The target was an addiction module toxin of the RelE/StbE family from Rickettsiaceae.

Target sequence: MFKVIWENKARAELAELPYPLKILDKVESYLAQNPIVLGKPLKGEYKNLYRYRFGNYRIIYSVSIEKSTVTVIKIGHRANIY

Starting antibody Fv, with heavy (HC) and light (LC) chains each numbered sequentially: VH: EVQLVESGGGLVQPGGSLRLSCAASEFTFSDYDMSWVRQAPGKGLEWVSVITTDGSTYYADSVKGRFTISRDNSKNTLYLQMNSLRAEDTGVYYCARDDDYSFDYWGQGTLVTVSS VL: DIQMTQSPSSLSASVGDRVTITCQASQDVFGFLNWYQQKPGKAPKLLIFDLETLHTGVPSRFSASGSGTDFTFTISSLQPEDIATYYCHQGFGGVSTFGQGTRLEIK

Structure prediction before any mutation:
Amino acid sequence: MFKVIWENKARAELAELPYPLKILDKVESYLAQNPIVLGKPLKGEYKNLYRYRFGNYRIIYSVSIEKSTVTVIKIGHRANIY
Amino acid sequence: EVQLVESGGGLVQPGGSLRLSCAASEFTFSDYDMSWVRQAPGKGLEWVSVITTDGSTYYADSVKGRFTISRDNSKNTLYLQMNSLRAEDTGVYYCARDDDYSFDYWGQGTLVTVSS
Amino acid sequence: DIQMTQSPSSLSASVGDRVTITCQASQDVFGFLNWYQQKPGKAPKLLIFDLETLHTGVPSRFSASGSGTDFTFTISSLQPEDIATYYCHQGFGGVSTFGQGTRLEIK
Repeated sequence: MFKVIWENKARAELAELPYPLKILDKVESYLAQNPIVLGKPLKGEYKNLYRYRFGNYRIIYSVSIEKSTVTVIKIGHRANIY
Repeated sequence: EVQLVESGGGLVQPGGSLRLSCAASEFTFSDYDMSWVRQAPGKGLEWVSVITTDGSTYYADSVKGRFTISRDNSKNTLYLQMNSLRAEDTGVYYCARDDDYSFDYWGQGTLVTVSS
Repeated sequence: DIQMTQSPSSLSASVGDRVTITCQASQDVFGFLNWYQQKPGKAPKLLIFDLETLHTGVPSRFSASGSGTDFTFTISSLQPEDIATYYCHQGFGGVSTFGQGTRLEIK
């Protein structure tokens, strides 16, 4: 299981969402089990990043196999609710 | 090929109401988010609203509180209820299939004119 | 909201020319950048999604790239049927937003 690191900006975004613990649990308990298989790689200069969609949220993250870490960089939402 | 056909546009006075419909065919309607996108005469594209597969709805600030998006999956139909219409709501309204936040198929649009 | 600024607002080019349109986002959209073509009197048509991926059936003369907040759409050899208005569109987050459009004409 990969350890999850939340960049400061992503942590602040998480705290402002209606159900932050639900998102936290999904990322740390489910996504982190298989972050490369469950995610879709981004393109261009972002090719080292992944996206994972659940419901109306999109999680942008990187994976270090060497360190066994998932680093969450951004949380996107379908509409601007922050 | 995916088909989307809008209807329900017309001429209406300020403060009036219209209900737009979009009939969908040639794809599994219930599997896709659906959006309305509008275009004022001679102007660019403006996203209006989306309804997701789980029924969540989101609106542009310019229409929030006045417009209501809905869908009937048994009829493969998307709706937009437009209330308290203003002159700035005038334009062509497109129904669009929303595939992971890109609009991969569009209808040909229906014209809404809001004029005294 | 994420603002999308297109440049130029219009341009004229000859058949066979290389055409370049740019788009700038007010903040990072993480490569969720799409391009649409709208021919006169017609609905928009998706050309490119996810920064650089051509939609099914789109000719290879169309391409796109980008870095950070700056994005480029290119027609490598302009054809007569490419007369249209082109829009960039961010699909990352917040209210979905389009550039104001670039009208392309043939000299």

All structures and mutation effects described here were computed, not measured.

The first step was HC Y58T in CDR-H2, where the tyrosine hydrogen-bonded to target N56 and lay against N56, H77, R78 and A79. In silico, affinity declined relative to the starting design, which remained the baseline. The variant could not be placed reliably on the target, so in this background the ring may have helped hold the complex together.

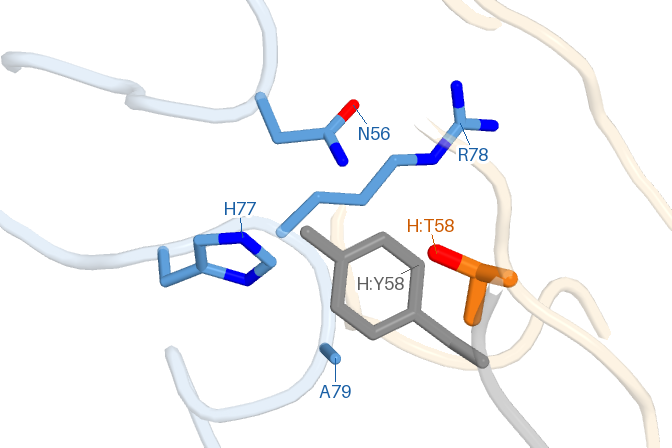
HC Y58T, with the old side chain in gray, the new one in orange, and target N56, H77, R78 and A79 in blue. Each close-up shows one of several predicted models, with close polar atoms joined by dashes; some don't hold up in repeat predictions, and the text doesn't count them.

HC Y101K replaced a CDR-H3 tyrosine that rested against target R58 and R78. With this mutation, binding was expected to be far poorer, and it was dropped. No dependable binding geometry emerged, plausibly because lysine brought a positive charge between two arginines.

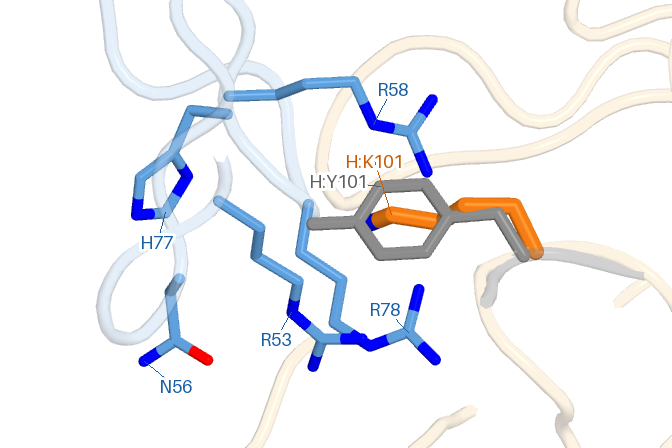
HC Y101K laid onto the earlier design's pose, with target R53, N56, R58, H77 and R78.

HC Y101Q/LC V95P changed the same tyrosine along with a CDR-L3 valine that only grazed target N80. When the pair was introduced, modelled binding improved, and the variant became the baseline. HC Q101 stayed against target R78 and hydrogen-bonded to R58, while LC P95 brushed target R78, A79 and N80. A neutral hydrogen-bond acceptor may have suited the arginines, and proline may have stiffened its loop, but their effects were not separated.

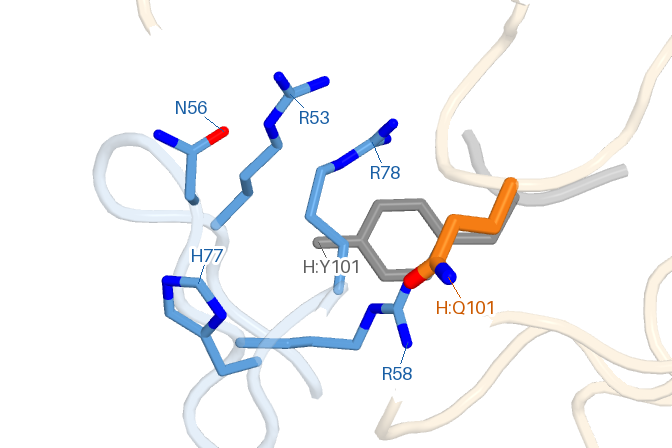
HC Y101Q with target R53, N56, R58, H77 and R78.

HC D98Y replaced a CDR-H3 aspartate that formed a salt bridge with target R78. The predicted binding verdict was strongly unfavorable, so the aspartate stayed. The complex became uncertain, probably because a bulky, neutral ring could not supply the charge pairing.

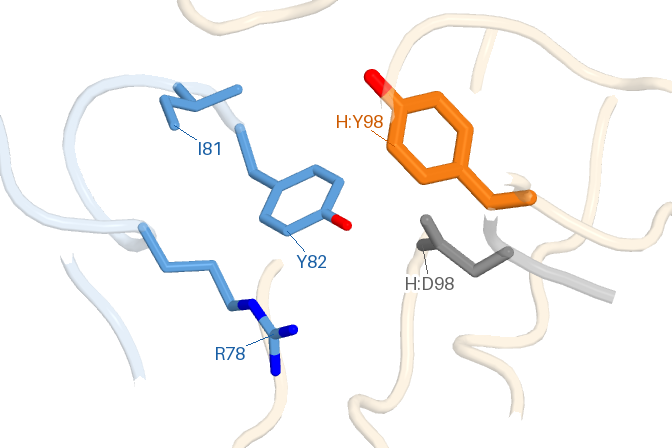
HC D98Y with target R78, I81 and Y82.

LC G94D altered a CDR-L3 glycine whose backbone hydrogen-bonded to that of target H77. It was predicted to reduce affinity sharply and was discarded. The aspartate met target R78 and A79 and bonded to the A79 backbone, but the H77 bond disappeared. So did the LC D50 salt bridge to target R51 and the LC F92 contact with target G76. Making room for a side chain may have shifted the loop and its neighbors.

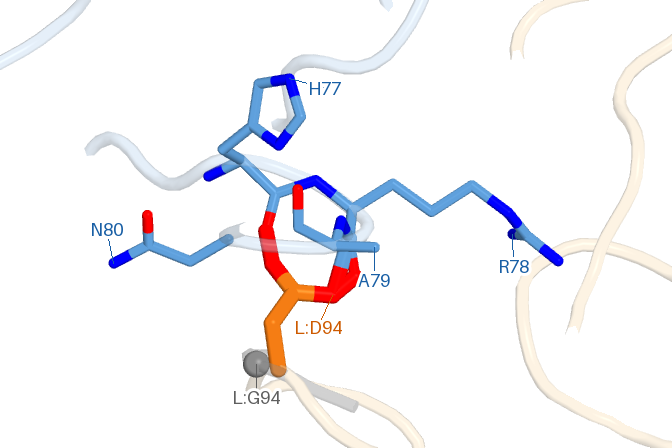
LC G94D with target H77, R78, A79 and N80.

HC Y58T/LC D28E changed the tyrosine covering target N56 and H77 to A79, plus a CDR-L1 aspartate that touched and hydrogen-bonded to target Y46. Computed affinity was on par with the baseline, and neither mutation was kept. HC T58 contacted only target A79. LC E28 preserved the interactions with target Y46 but came near the like charge of target E45. Elsewhere, LC P95 gained contact with target N80, while the binder lost contacts to target L42, E45 and R58. The two mutations may each have been neutral or may have offset one another.

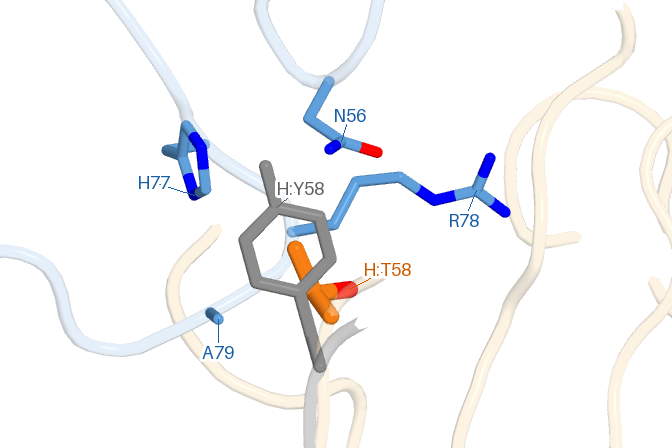
HC Y58T with target N56, H77, R78 and A79.

LC G91A/F92L changed adjacent CDR-L3 residues whose backbones hydrogen-bonded to target R58, with the phenylalanine also lying against target I60, K74 and G76. With both mutations, binding was predicted to be better, and they were carried forward. The backbone bonds survived, leucine gave up the ring's contacts, and LC F30 reached target I73. Alanine may have restrained the loop or leucine eased its fit, but the contacts did not clearly explain the gain.

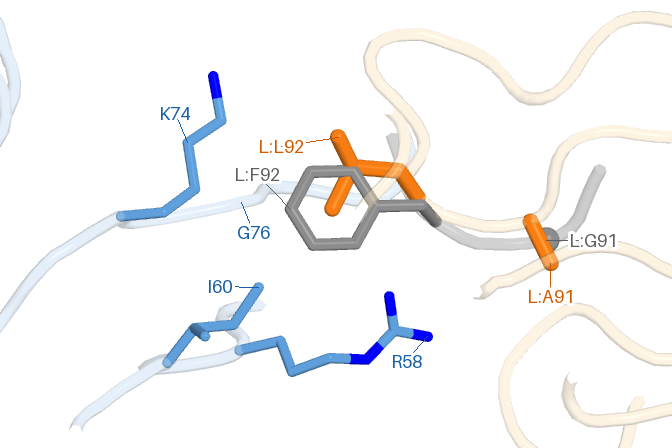
LC G91A/F92L with target R58, I60, K74 and G76.

The next step applied HC Y58T alone to this baseline, where the tyrosine still bonded to target N56 and covered H77 to A79. On its introduction, modelled binding improved, and it was adopted. Threonine sat against target H77 and A79. HC W47, HC D100 and LC L92 gained packing with target A79, R53 and K74, respectively, while LC F30 left target I73. The smaller residue may have let this version of the Fv settle differently. Since the same mutation had hurt the starting design, its value appeared to depend on the intervening CDR3 changes.

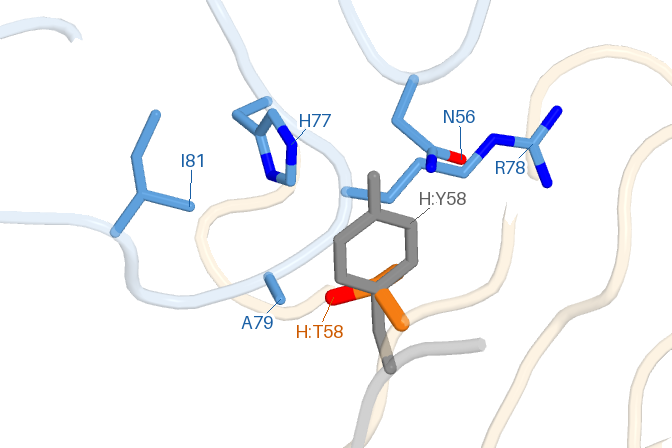
HC Y58T with target N56, H77, R78, A79 and I81.

LC L51N/L92Y replaced a CDR-L2 leucine touching target K43 and the CDR-L3 leucine that touched target K74 and bonded through its backbone to R58. The computed verdict on binding was highly unfavorable, and both leucines stayed. LC N51 made no stable contact, LC Y92 kept only the backbone bond, and LC G94 lost its bond to target H77. Lost hydrophobic packing at either site could have been responsible.

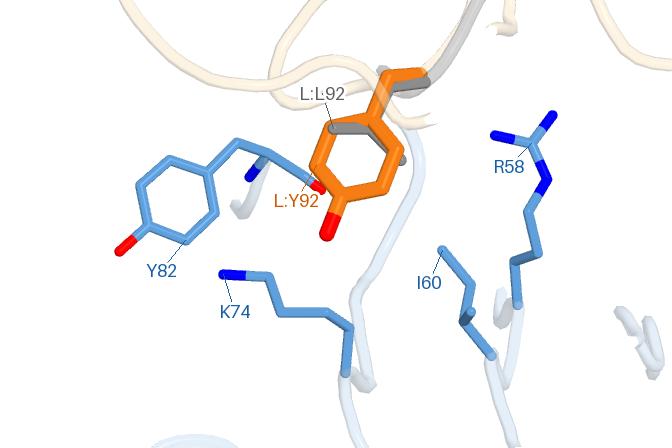
LC L92Y with target R58, I60, K74 and Y82.

HC D100R reversed the charge of a CDR-H3 aspartate that formed salt bridges with target R51 and R58, leaned on R53 and made a backbone hydrogen bond to R58. Compared with the baseline, it was predicted to reduce affinity greatly and was rejected. No reliable complex was obtained, consistent with repulsion inside an arginine cluster and the loss of its acidic partner.

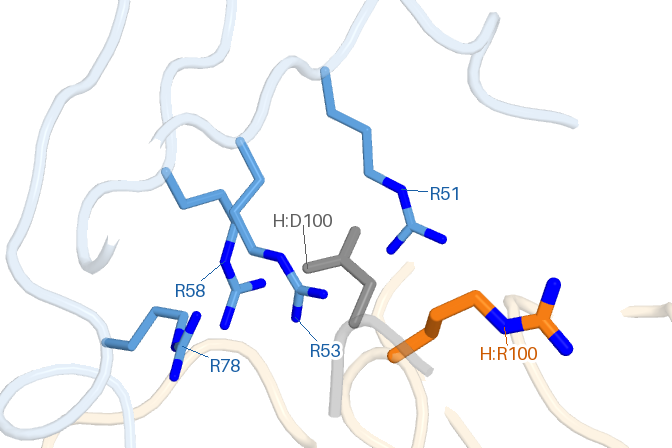
HC D100R with target R51, R53, R58 and R78.

LC L51V shortened the CDR-L2 leucine resting on target K43. In silico, affinity fell far below that of the baseline, which was retained. Valine had no lasting contact with the target. LC E52 also lost its packing with target K43, as did HC D100 with target R53, although the LC G68 backbone gained a bond to target Y46. Hydrophobicity alone seemed insufficient here without leucine's reach and shape.

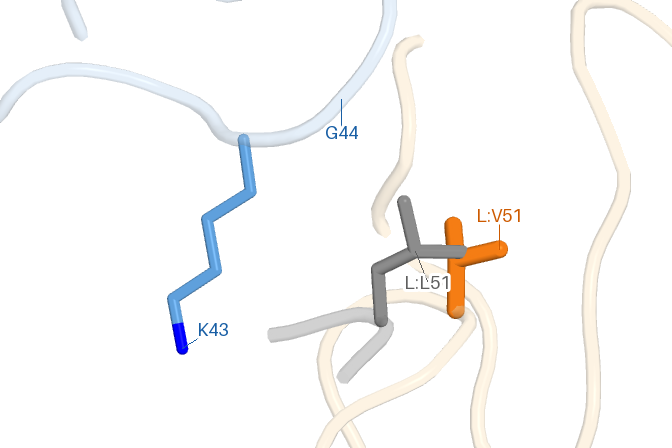
LC L51V with target K43 and G44.

LC F30R replaced a CDR-L1 ring nestled among target Y46, I60 and K74. With arginine there, binding was expected to be much poorer, and phenylalanine was kept. The variant had no well-defined placement. A positive charge probably suited neither this largely nonpolar patch nor the adjacent target lysine.

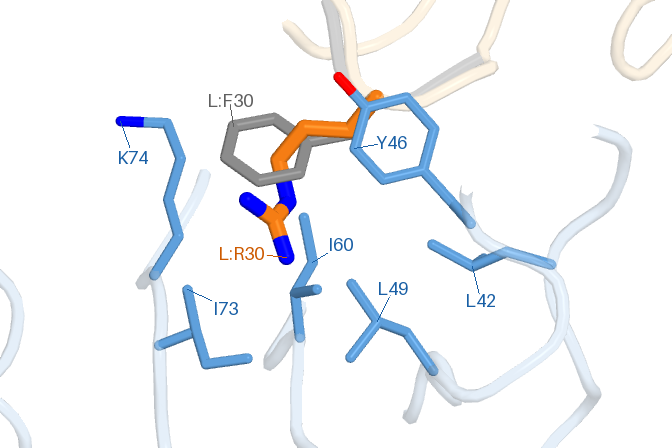
LC F30R laid onto the earlier design's pose, with target L42, Y46, L49, I60, I73 and K74.

LC F32S changed the nearby CDR-L1 ring, which contacted target L42, R51, R58 and I60. When serine was introduced, predicted binding declined, and the baseline stood. Serine only skimmed target R51. New contacts formed elsewhere with target Y46, N56 and I73, but others to K43, R58 and A79 were lost. The small polar side chain likely could not fill the space between the target's aliphatic residues and arginines.

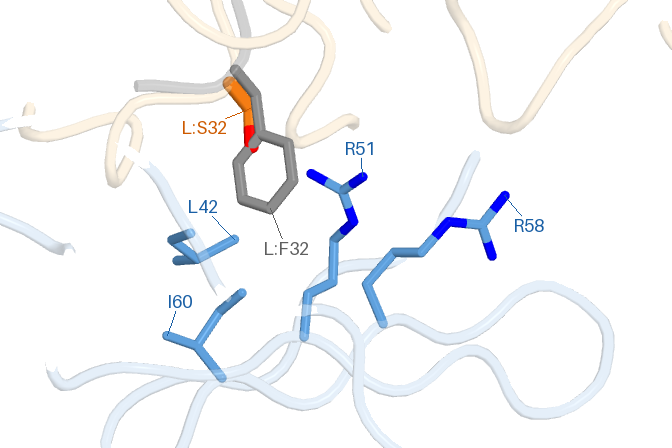
LC F32S with target L42, R51, R58 and I60.

HC D100Y put an aromatic residue in place of the aspartate paired with target R51 and R58. The modelled binding verdict was very unfavorable, and the mutation was set aside. As with arginine, the binding geometry was unresolved. Because tyrosine is neutral, this suggested a need for the negative charge itself, though both replacements were also much larger.

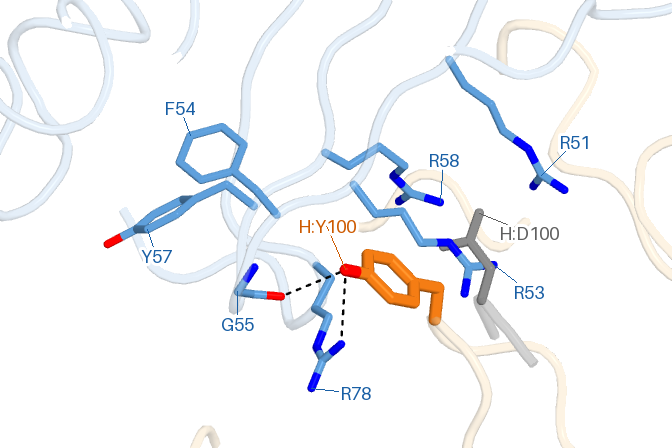
HC D100Y with target residues including R51, R53, R58 and R78.

LC E52N replaced a CDR-L2 glutamate that lay against target K43. It was predicted to enhance affinity over the baseline and was kept. Asparagine made only glancing contact with target K43, so the contacts did not account for the improvement.

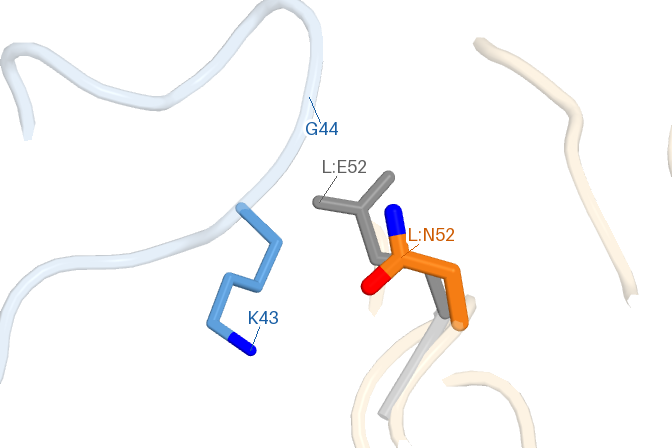
LC E52N with target K43 and G44.

The best design combined HC Y58T/Y101Q with LC E52N/G91A/F92L/V95P. It was predicted to bind far better than the start, with a confidently modelled interface.

Final sequence: VH: EVQLVESGGGLVQPGGSLRLSCAASEFTFSDYDMSWVRQAPGKGLEWVSVITTDGSTTYADSVKGRFTISRDNSKNTLYLQMNSLRAEDTGVYYCARDDDQSFDYWGQGTLVTVSS VL: DIQMTQSPSSLSASVGDRVTITCQASQDVFGFLNWYQQKPGKAPKLLIFDLNTLHTGVPSRFSASGSGTDFTFTISSLQPEDIATYYCHQALGGPSTFGQGTRLEIK

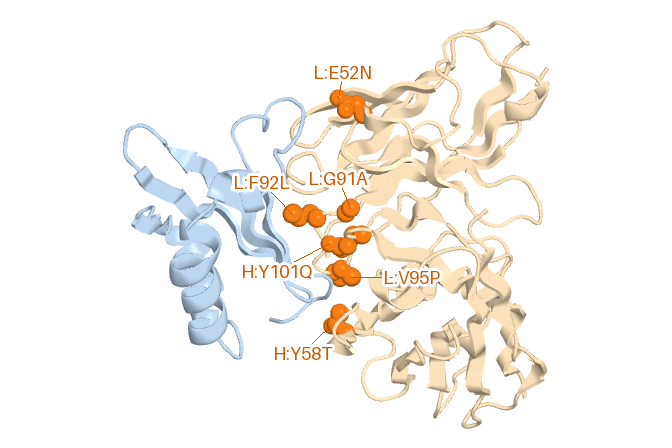
The final complex, with the target in pale blue, the binder in pale orange, and side chains that differ from the start as orange spheres.

Overall, the predictions favored short acidic side chains facing the target's arginines: HC D98 for R78 and HC D100 for R51 and R58, alongside the untested HC D33 for R53 and R78. They also favored aromatic rings at LC 30 and 32 around target I60, leucine at LC 51 against target K43, and glycine at LC 94 for backbone pairing with target H77. Neutral amides suited LC 52 and, together with LC P95, HC 101. LC A91/L92 was favored as a pair that kept its backbone bonds to target R58, and threonine at HC 58 helped only after the CDR3 changes. The predictions argued against adding positive charge near the target's basic residues, replacing the CDR-H3 aspartates with bulky residues, and shrinking LC F32 or L51.